# Design review: a minibinder against a bacterial peptidase A2 domain-containing protein

The target is a bacterial peptidase A2 domain-containing protein.

Target sequence: MSDLNRYTYISTDPGLGEAGFRPMLPLCLFHQQNSVTGSGLLDTGASVNVMPYDLGIALGYEWERQTTALSLTGNLSQYEARVVLAEAIVGQFEPVRFVFAWTQAKNLPLILGQVNFFIEFDVCFSRSQLSFDVNRKQL

Starting binder sequence: MHIRFKGKIYSVEMFSELREEVEKEFGEDVADDFYEMLKQIAEANKKVKNGEISFKEYAKAYIEAVRKAKYDDLLRELLQ

Backbone model:
Amino acid sequence: MSDLNRYTYISTDPGLGEAGFRPMLPLCLFHQQNSVTGSGLLDTGASVNVMPYDLGIALGYEWERQTTALSLTGNLSQYEARVVLAEAIVGQFEPVRFVFAWTQAKNLPLILGQVNFFIEFDVCFSRSQLSFDVNRKQL
Amino acid sequence: MHIRFKGKIYSVEMFSELREEVEKEFGEDVADDFYEMLKQIAEANKKVKNGEISFKEYAKAYIEAVRKAKYDDLLRELLQ
Repeated sequence: MSDLNRYTYISTDPGLGEAGFRPMLPLCLFHQQNSVTGSGLLDTGASVNVMPYDLGIALGYEWERQTTALSLTGNLSQYEARVVLAEAIVGQFEPVRFVFAWTQAKNLPLILGQVNFFIEFDVCFSRSQLSFDVNRKQL
Repeated sequence: MHIRFKGKIYSVEMFSELREEVEKEFGEDVADDFYEMLKQIAEANKKVKNGEISFKEYAKAYIEAVRKAKYDDLLRELLQ
């Protein structure tokens, strides 16, 4: 039955009905004594995690001090992105370090992608039940 | 310490405003439990900032606060 590792999809766009439900995962991000608790969109089509601009500011990053740039694809390709690292607390699991493409794009969710959310966690999506289960990979 | 709720970032001094928003959507009992959880996490965050505890100790305190408050359901609802 449901347990601590099971989550529900939530409506992020009520105007789209069932199509507006998204697998959003609660988490805490931590960097240099700054923390932000919020949620991230689980996106298996994203090659990397993507961090919204305001979230990185709240974590204490300074845009001009991040020297490793990278390009995003799709709708985000017109925005510059820079690499940042943050510790992440997901559910009841031990903290994991995540890498993010920190972008100046506006009005986007925090995105959890292949590098490195899905490298660190296995997810089973049950779309018909609007739920997903998250498990930590053992190394 | 910040909370990202419905796309808006709330700092510690805005937590009363955040509590009101949670109360409107989820009711007084949920908002009170959530606020108590935030206070526990804020206290742990203050300790890690001043060097009294390590990040590993902070993470354990964060996980315990979330678990104790039974906010699994509330945290899932914070995605709005």

Every structure and every change in binding described here comes from prediction, not from measurement.

## 1. Ile9Glu

Ile9, on the binder's second strand, rests against target Asp54. The binder bearing Ile9Glu is predicted to engage the target less tightly than the parent sequence, here the starting design. The candidate has no reliable pose, but an acidic side chain would plausibly repel Asp54. The parent sequence stands.

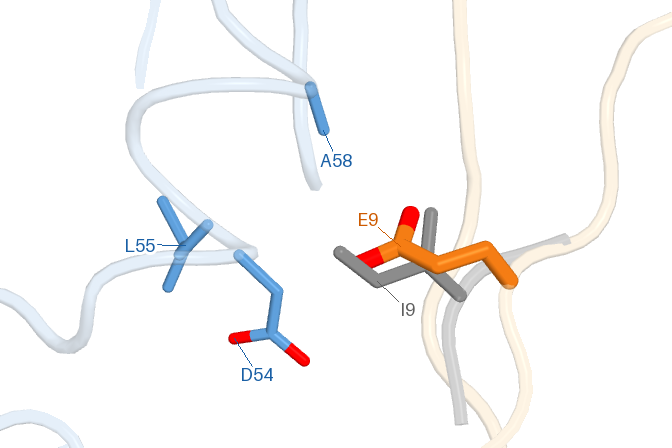
Ile9Glu near target Asp54, Leu55 and Ala58, with the old side chain gray, the new one orange and target residues blue. Dashes in these pictures mark polar contacts in a single prediction; the text goes by what most predictions agree on, which may be fewer bonds.

## 2. Arg67Lys

Arg67, on the binder's third helix, lies against target Gln92 and hydrogen-bonds to it. Grafting Arg67Lys onto the parent sequence leaves its predicted grip about unchanged. Lysine keeps the packing without the hydrogen bond, which suggests that this bond contributes little. Arg67 is retained.

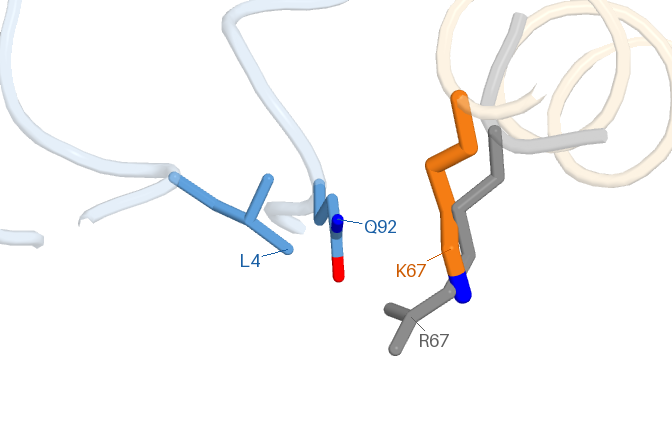
Arg67Lys with target Leu4 and Gln92.

## 3. Ala59Leu and Leu79Gln

Ala59, on the binder's third helix, sits against target Ile89 and Pro95, while Leu79, on its fourth, grazes target Pro26 and Ser39. Relative to the parent sequence, Ala59Leu with Leu79Gln is predicted to bind worse. No dependable pose emerges. Leucine may be too bulky for the space alanine occupies, though the effects of the two replacements cannot be separated. Neither is kept.

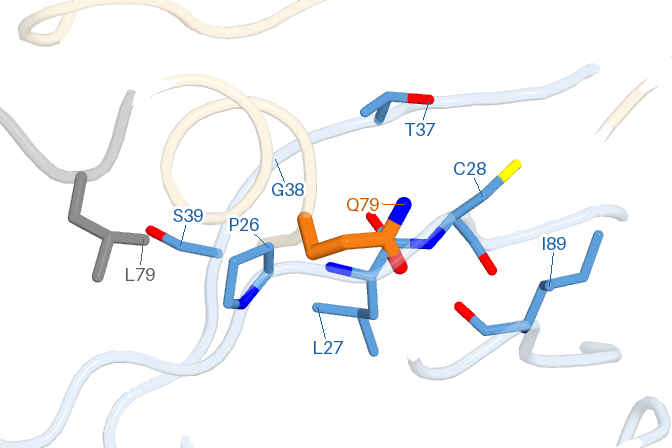
Leu79Gln, with the candidate overlaid on the parent's pose, near target Pro26, Thr37 and Ser39.

## 4. Leu75Phe

Leu75, on the fourth helix, makes no lasting contact with the target. Within the binder, the Leu75Phe change does not appreciably alter computed affinity. Phenylalanine finds no steady partner either, so the larger hydrophobic surface probably goes unused. Leu75 stays.

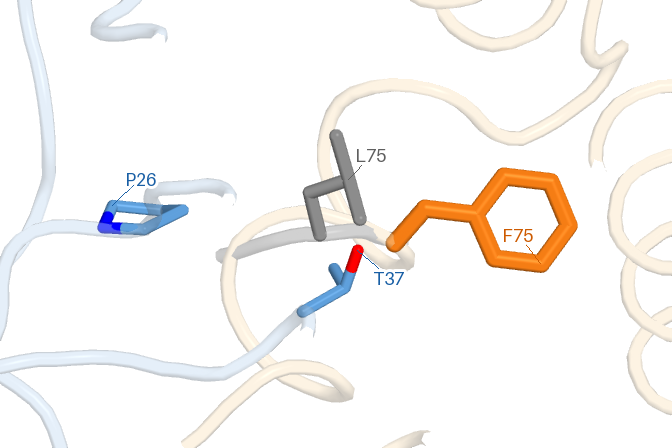
Leu75Phe with target Pro26 and Thr37.

## 5. Lys49Gln and Ile63Gln

Lys49, on the binder's second helix, leans on target Gln33, and Ile63, on its third, touches target Ile89 and Gln92. With both replaced by glutamine, the candidate's predicted grip is far tighter than before.

Both glutamines preserve the packing and add hydrogen bonds to target loops. Binder Gln49 bonds to the backbone of Gln33. Binder Gln63 bonds to the backbone of Gly91 and Phe93, and its own backbone bonds to Gln92. Binder Ala59, meanwhile, loses touch with target Pro95. A glutamine amide can both donate and accept hydrogen bonds, which probably suits loops whose backbone groups are not tied up in a sheet. The gain belongs to the pair, and both enter the parent sequence.

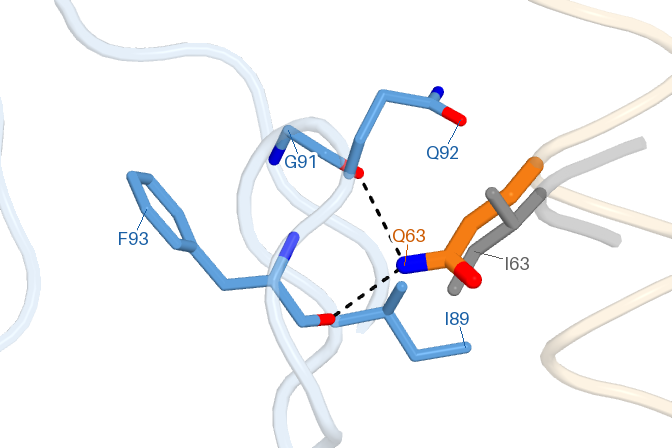
Ile63Gln with target Ile89, Gly91, Gln92 and Phe93.

## 6. His2Val and Ala59Glu

His2, on the binder's first strand, pairs backbone to backbone with target Ser35 and Thr37 and contacts target Val36 and Ala58. Binder Ala59 rests on target Ile89. The binder bearing His2Val and Ala59Glu is predicted to engage the target far less tightly than the parent sequence does.

The candidate cannot be placed with confidence. Burying a charge against Ile89 would be costly, and valine may fit the strand edge less well than histidine, so either replacement could be responsible. Both are dropped.

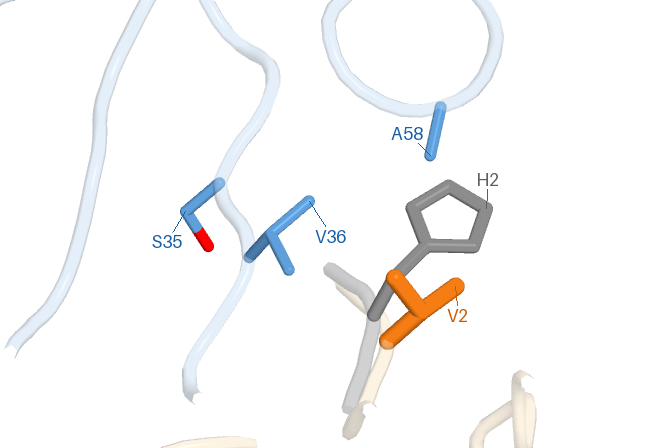
His2Val with target Ser35, Val36 and Ala58.

## 7. Ile3Ala

Ile3, on the binder's first strand, presses against target Thr37. Grafting Ile3Ala onto the parent sequence improves its modelled grip.

Alanine only brushes Thr37, but contacts shift elsewhere. Binder Asn45 gains a hydrogen bond to the backbone of target Gln33, and binder Tyr58 now meets target Cys28 and Ser35. Binder His2 and Tyr62 lose contact with target Val36 and Thr37, respectively. The smaller side chain may let the helices settle more favorably against the target's sheet. Ala3 is carried forward.

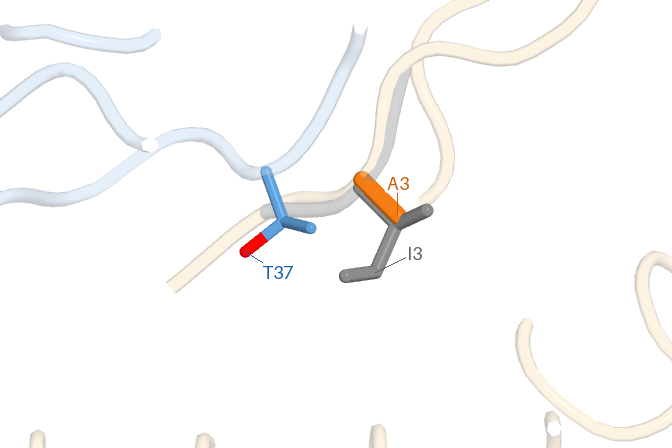
Ile3Ala beside target Thr37.

## 8. Asn45Val and Gln63Lys

Asn45, on the binder's second helix, hydrogen-bonds to target Ser35 and the Gln33 backbone. Binder Gln63 contacts target Ile89 and Gln92 and bonds to the Gly91 and Phe93 backbone. With Asn45Val and Gln63Lys, the predicted grip is far looser than before.

Valine has no side-chain hydrogen-bonding group and scarcely reaches Gln33 or Ser35. Lysine keeps the packing and the Phe93 bond and forms a salt bridge with target Glu94, but loses the Gly91 bond. The new charge pair apparently cannot make up for the missing amides. Neither replacement is kept.

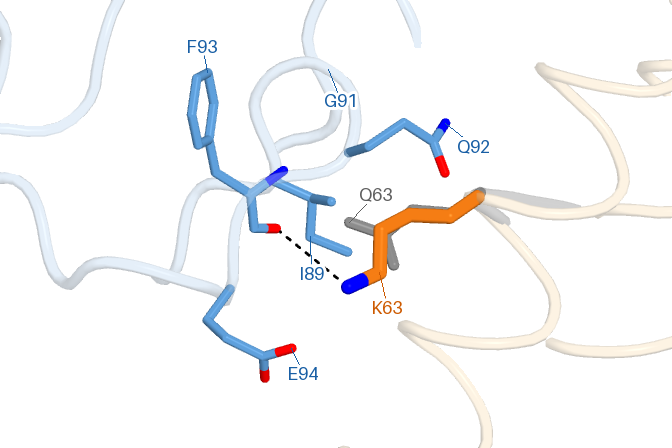
Gln63Lys with target Ile89 and Gly91 through Glu94.

## 9. Gln63Ile and Glu77Tyr

Binder Gln63 holds the backbone of target Gly91 and Phe93, while Glu77, on the binder's fourth helix, lies against target Ile10. Relative to the parent sequence, Gln63Ile with Glu77Tyr is expected to bind worse. Isoleucine still contacts target Ile89 and Gln92 but gives up the hydrogen bonds, and tyrosine only skims target Ile10 and Ser11. Either loss could explain the decline, and the parent sequence stands.

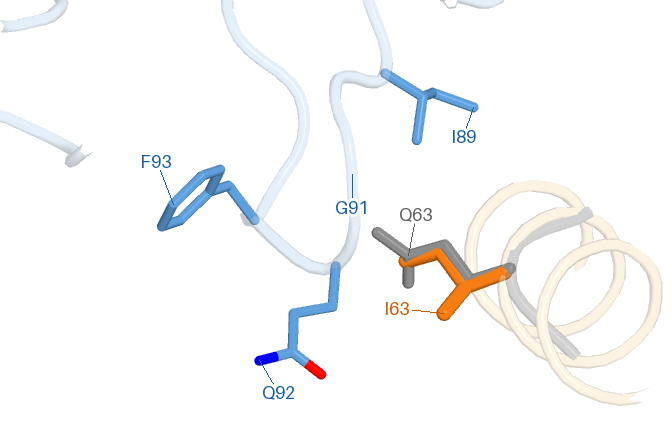
Gln63Ile with target Ile89, Gly91, Gln92 and Phe93.

## 10. Tyr58Phe

Tyr58, on the binder's third helix, sits among target Cys28, Phe30, Ser35 and Ile89 and hydrogen-bonds to Ser35. Within the binder, the Tyr58Phe change increases predicted affinity.

The ring keeps its packing partners without the hydroxyl. Binder Asn45 gains a hydrogen bond to the Ser35 backbone, and binder Leu38 reaches target Thr37. This largely nonpolar patch probably prefers a plain ring, because a buried hydroxyl can cost more in lost contact with water than its hydrogen bond returns. Phe58 joins the parent sequence.

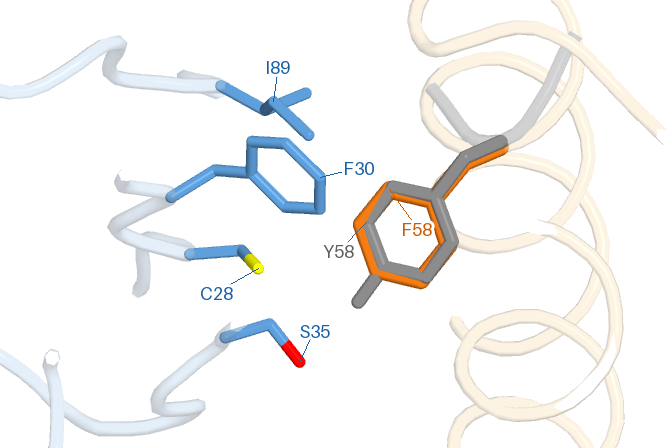
Tyr58Phe among target Cys28, Phe30, Ser35 and Ile89.

## 11. Tyr62Ile and Leu79Val

Tyr62, on the binder's third helix, covers target Cys28 and Ile89, while binder Leu79 has no stable contact. The binder bearing Tyr62Ile and Leu79Val is predicted to engage the target far less tightly than the parent sequence does.

Isoleucine reaches only Ile89, and binder Phe55 and Phe58 lose target Ile89 and Cys28, respectively. Valine picks up target Thr8. A disrupted aromatic cluster is the likelier cause, although neither replacement is tested alone. Both are set aside.

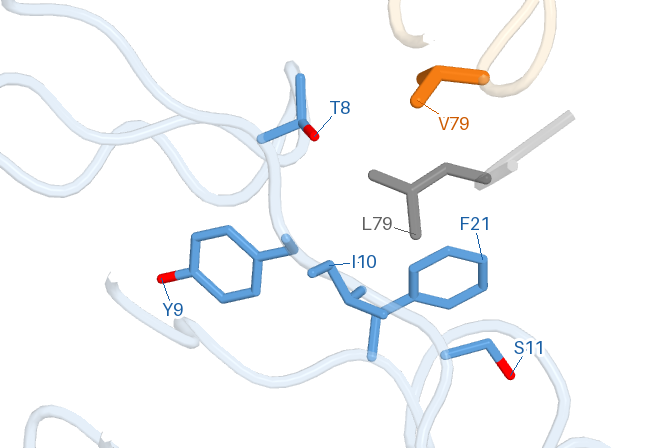
Leu79Val near target Thr8, Tyr9 and Ile10.

## 12. Gln63Ile and Arg76Pro

Binder Gln63 hydrogen-bonds to the target loop from Gly91 to Phe93, whereas Arg76, on the binder's fourth helix, has no persistent target partner. Grafting Gln63Ile and Arg76Pro onto the parent sequence greatly loosens its predicted grip. There is no trustworthy pose to inspect. Proline lacks the backbone hydrogen a helix relies on, so a distorted fourth helix may compound the loss of the glutamine. Neither replacement is kept.

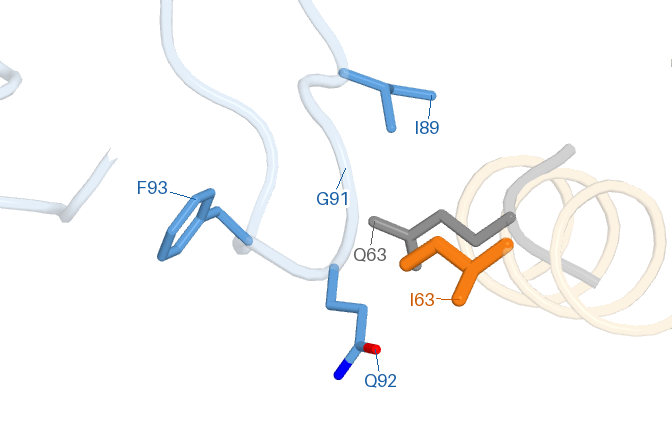
Gln63Ile beside target Ile89 and Gly91 through Phe93.

## 13. Gln63Tyr

Binder Gln63, which rests on target Ile89 and Gln92 and bonds to the neighboring loop backbone, is replaced on its own. The Gln63Tyr candidate's computed grip is far looser than before. Its placement is uncertain, but a rigid, bulky ring probably cannot reproduce the amide's hydrogen bonds and may crowd the loop. Gln63 stays.

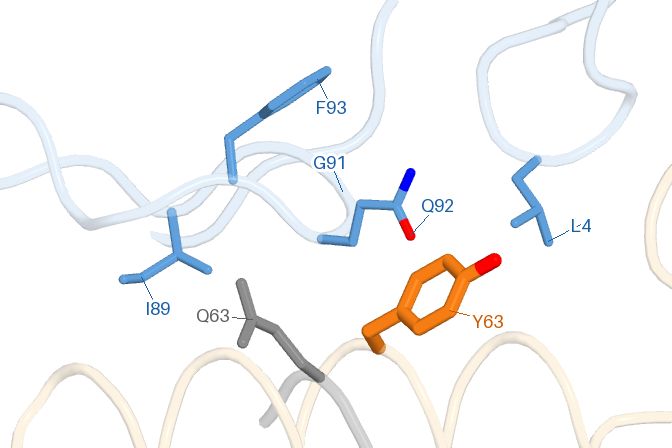
Gln63Tyr with target Leu4, Ile89 and Gly91 through Phe93.

## 14. Arg4Met and Gln63Ile

Arg4, on the binder's first strand, pairs with the backbone of target Thr37. It also touches target Pro52 and Leu55, forms a salt bridge with Asp54 and bonds to the Leu108 backbone. Binder Gln63 bonds to the target loop around Gln92. Relative to the parent sequence, Arg4Met with Gln63Ile is predicted to bind about the same.

Methionine keeps the strand pairing and Leu55, and binder Ile9 shifts from target Ala58 to Leu55. Isoleucine at position 63 packs without hydrogen-bonding. The contacts do not explain why these polar losses cost so little; a benefit from methionine might offset a penalty from isoleucine. The parent sequence is unchanged.

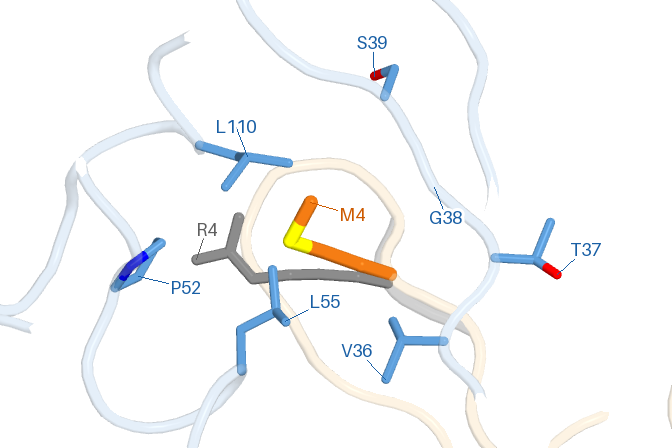
Arg4Met with target Val36, Thr37, Pro52 and Leu55.

## 15. Tyr62Phe and Tyr71Leu

Binder Tyr62 lies on target Cys28 and Ile89, and Tyr71, in a binder loop, makes no consistent target contact. Within the binder, Tyr62Phe and Tyr71Leu together decrease predicted affinity. Phenylalanine keeps the packing and adds target Thr37, while leucine stays out of the interface. The contacts leave the decline unexplained, though an effect on the binder's own fold is possible. Both tyrosines remain.

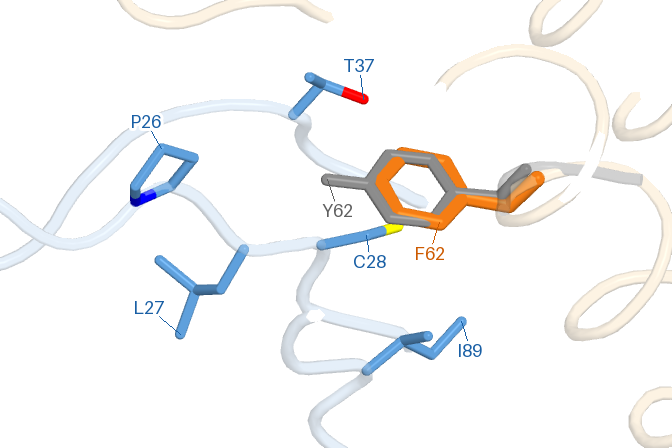
Tyr62Phe with target Cys28, Thr37 and Ile89.

## 16. Ala59Gly and Leu79Gln

Binder Ala59 touches target Ile89, and binder Leu79 has no regular target partner. The binder bearing Ala59Gly and Leu79Gln is predicted to engage the target about as tightly as the parent sequence does.

Glycine hardly reaches Ile89, glutamine finds no steady contact, and binder Val48 gains target Gln33. Because Leu79Gln is tolerated here, Ala59Leu looks the likelier problem in candidate 3, although the parent sequences differ. Neither replacement is adopted.

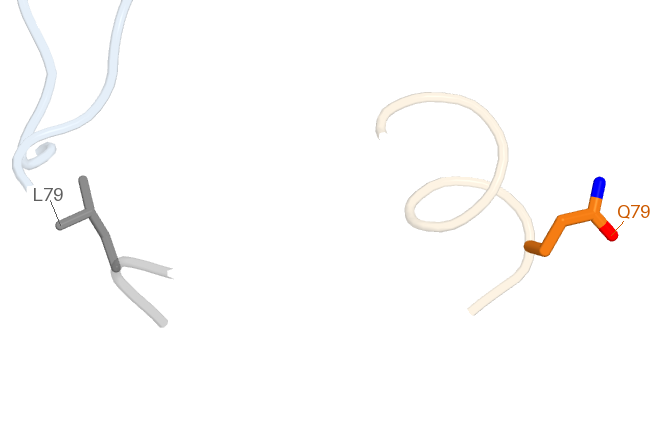
Leu79Gln, with the parent overlaid on the candidate's pose and no target residue close enough to draw.

## 17. Arg4Ile

Binder Arg4 pairs with target Thr37 and reaches target Pro52, Asp54, Leu55 and Leu108. Grafting Arg4Ile onto the parent sequence leaves its modelled grip essentially unchanged. Isoleucine maintains the backbone pairing and lies against target Val36 and Leu55, while binder Ile9 again trades target Ala58 for Leu55. Nonpolar packing seems able to stand in for the Asp54 salt bridge. The replacement is not carried forward.

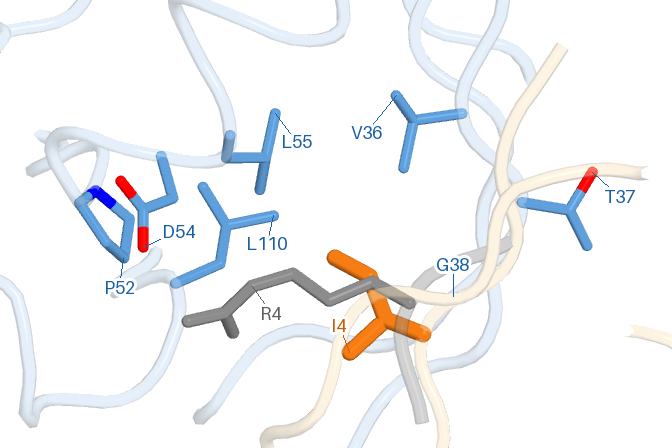
Arg4Ile with target Val36, Thr37, Asp54 and Leu55.

## 18. Ile9Val and Arg67Pro

Binder Ile9 contacts target Asp54 and Ala58, and binder Arg67 now only grazes target Gln92. Relative to the parent sequence, Ile9Val with Arg67Pro is expected to bind worse. The shorter valine keeps Asp54 but loses Ala58, and proline makes no lasting contact. Reduced packing, strain in the third helix or both may be responsible. The parent sequence stands.

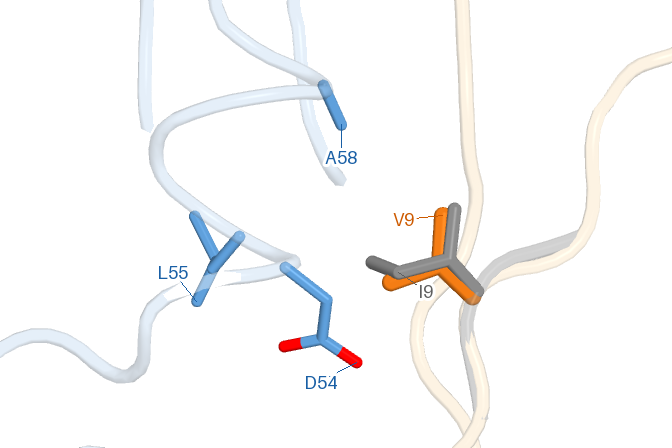
Ile9Val with target Asp54, Leu55 and Ala58.

## 19. Arg4Met and Arg76Ser

Binder Arg4 pairs with target Thr37 and forms its salt bridge with target Asp54, while binder Arg76 lacks a steady target contact. With Arg4Met and Arg76Ser, the predicted grip is tighter than before.

Methionine keeps the strand pairing and settles on target Val36 and Gly38, and serine hydrogen-bonds to the backbone of target Met24. Binder His2, Ile9 and Glu77 gain target Val36, Leu55 and Ile10, respectively, while binder Ile9 and Leu38 lose target Ala58 and Thr37. The small serine may let the fourth helix approach more closely, but methionine may contribute too. Both are carried forward.

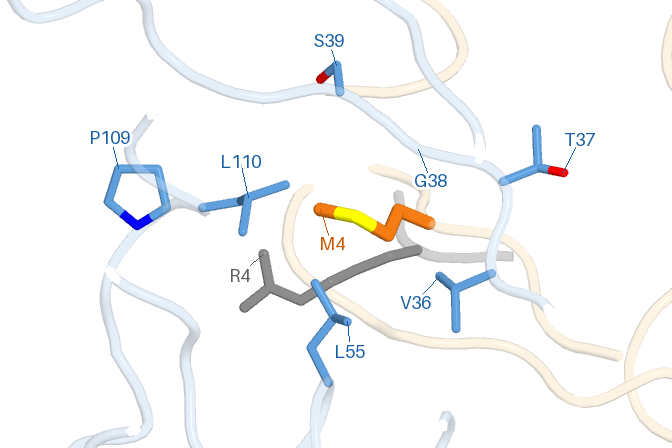
Arg4Met with target Val36, Thr37, Gly38 and Leu55.

## What the predictions favor

Candidate 19 is the best design overall and is predicted to bind far better than the start, with a confidently modelled interface. It carries Ile3Ala, Arg4Met, Lys49Gln, Tyr58Phe, Ile63Gln and Arg76Ser.

Final binder sequence: MHAMFKGKIYSVEMFSELREEVEKEFGEDVADDFYEMLKQIAEANKKVQNGEISFKEFAKAYQEAVRKAKYDDLLSELLQ

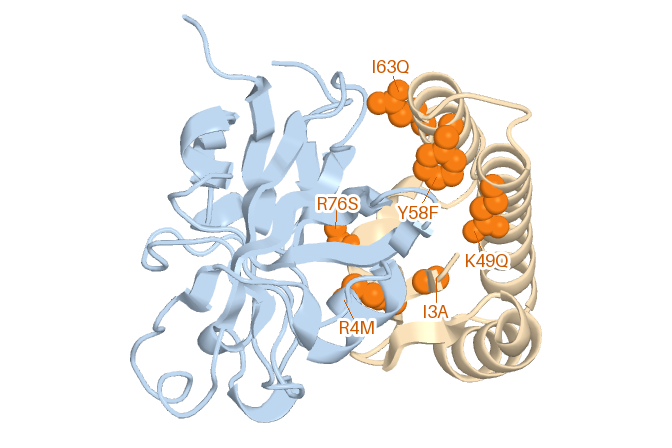
The final complex, with the target pale blue, the binder pale orange and side chains that differ from the start as orange spheres.

The predictions favor an aromatic center on the binder's third helix, where Phe55, Phe58 and Tyr62 cover target Cys28, Phe30 and Ile89. Phenylalanine is preferred to tyrosine at position 58, but that preference is not established at 62. Position 59 appears to need a small side chain.

Around this center, they favor neutral amides that reach the target's backbone: binder Asn45 and Gln49 near target Gln33, and binder Gln63 at target Gly91 and Phe93. Most of this evidence comes from paired replacements, and isoleucine at 63 is tolerated alongside Met4.

The binder's first strand pairs with target Ser35 and Thr37 through the backbone at positions 2 and 4. Alanine is favored over isoleucine at 3, and position 4 can be nonpolar, with no need for a salt bridge. Isoleucine suits position 9 on the neighboring strand, and serine at 76 is favored in combination with Met4.

The predictions argue against glutamate at binder position 9 and tyrosine at 63. Less certainly, because these replacements come in pairs, they discourage bulk or charge at 59, valine at 45 with lysine at 63, loss of the ring at 62, and proline in the helices.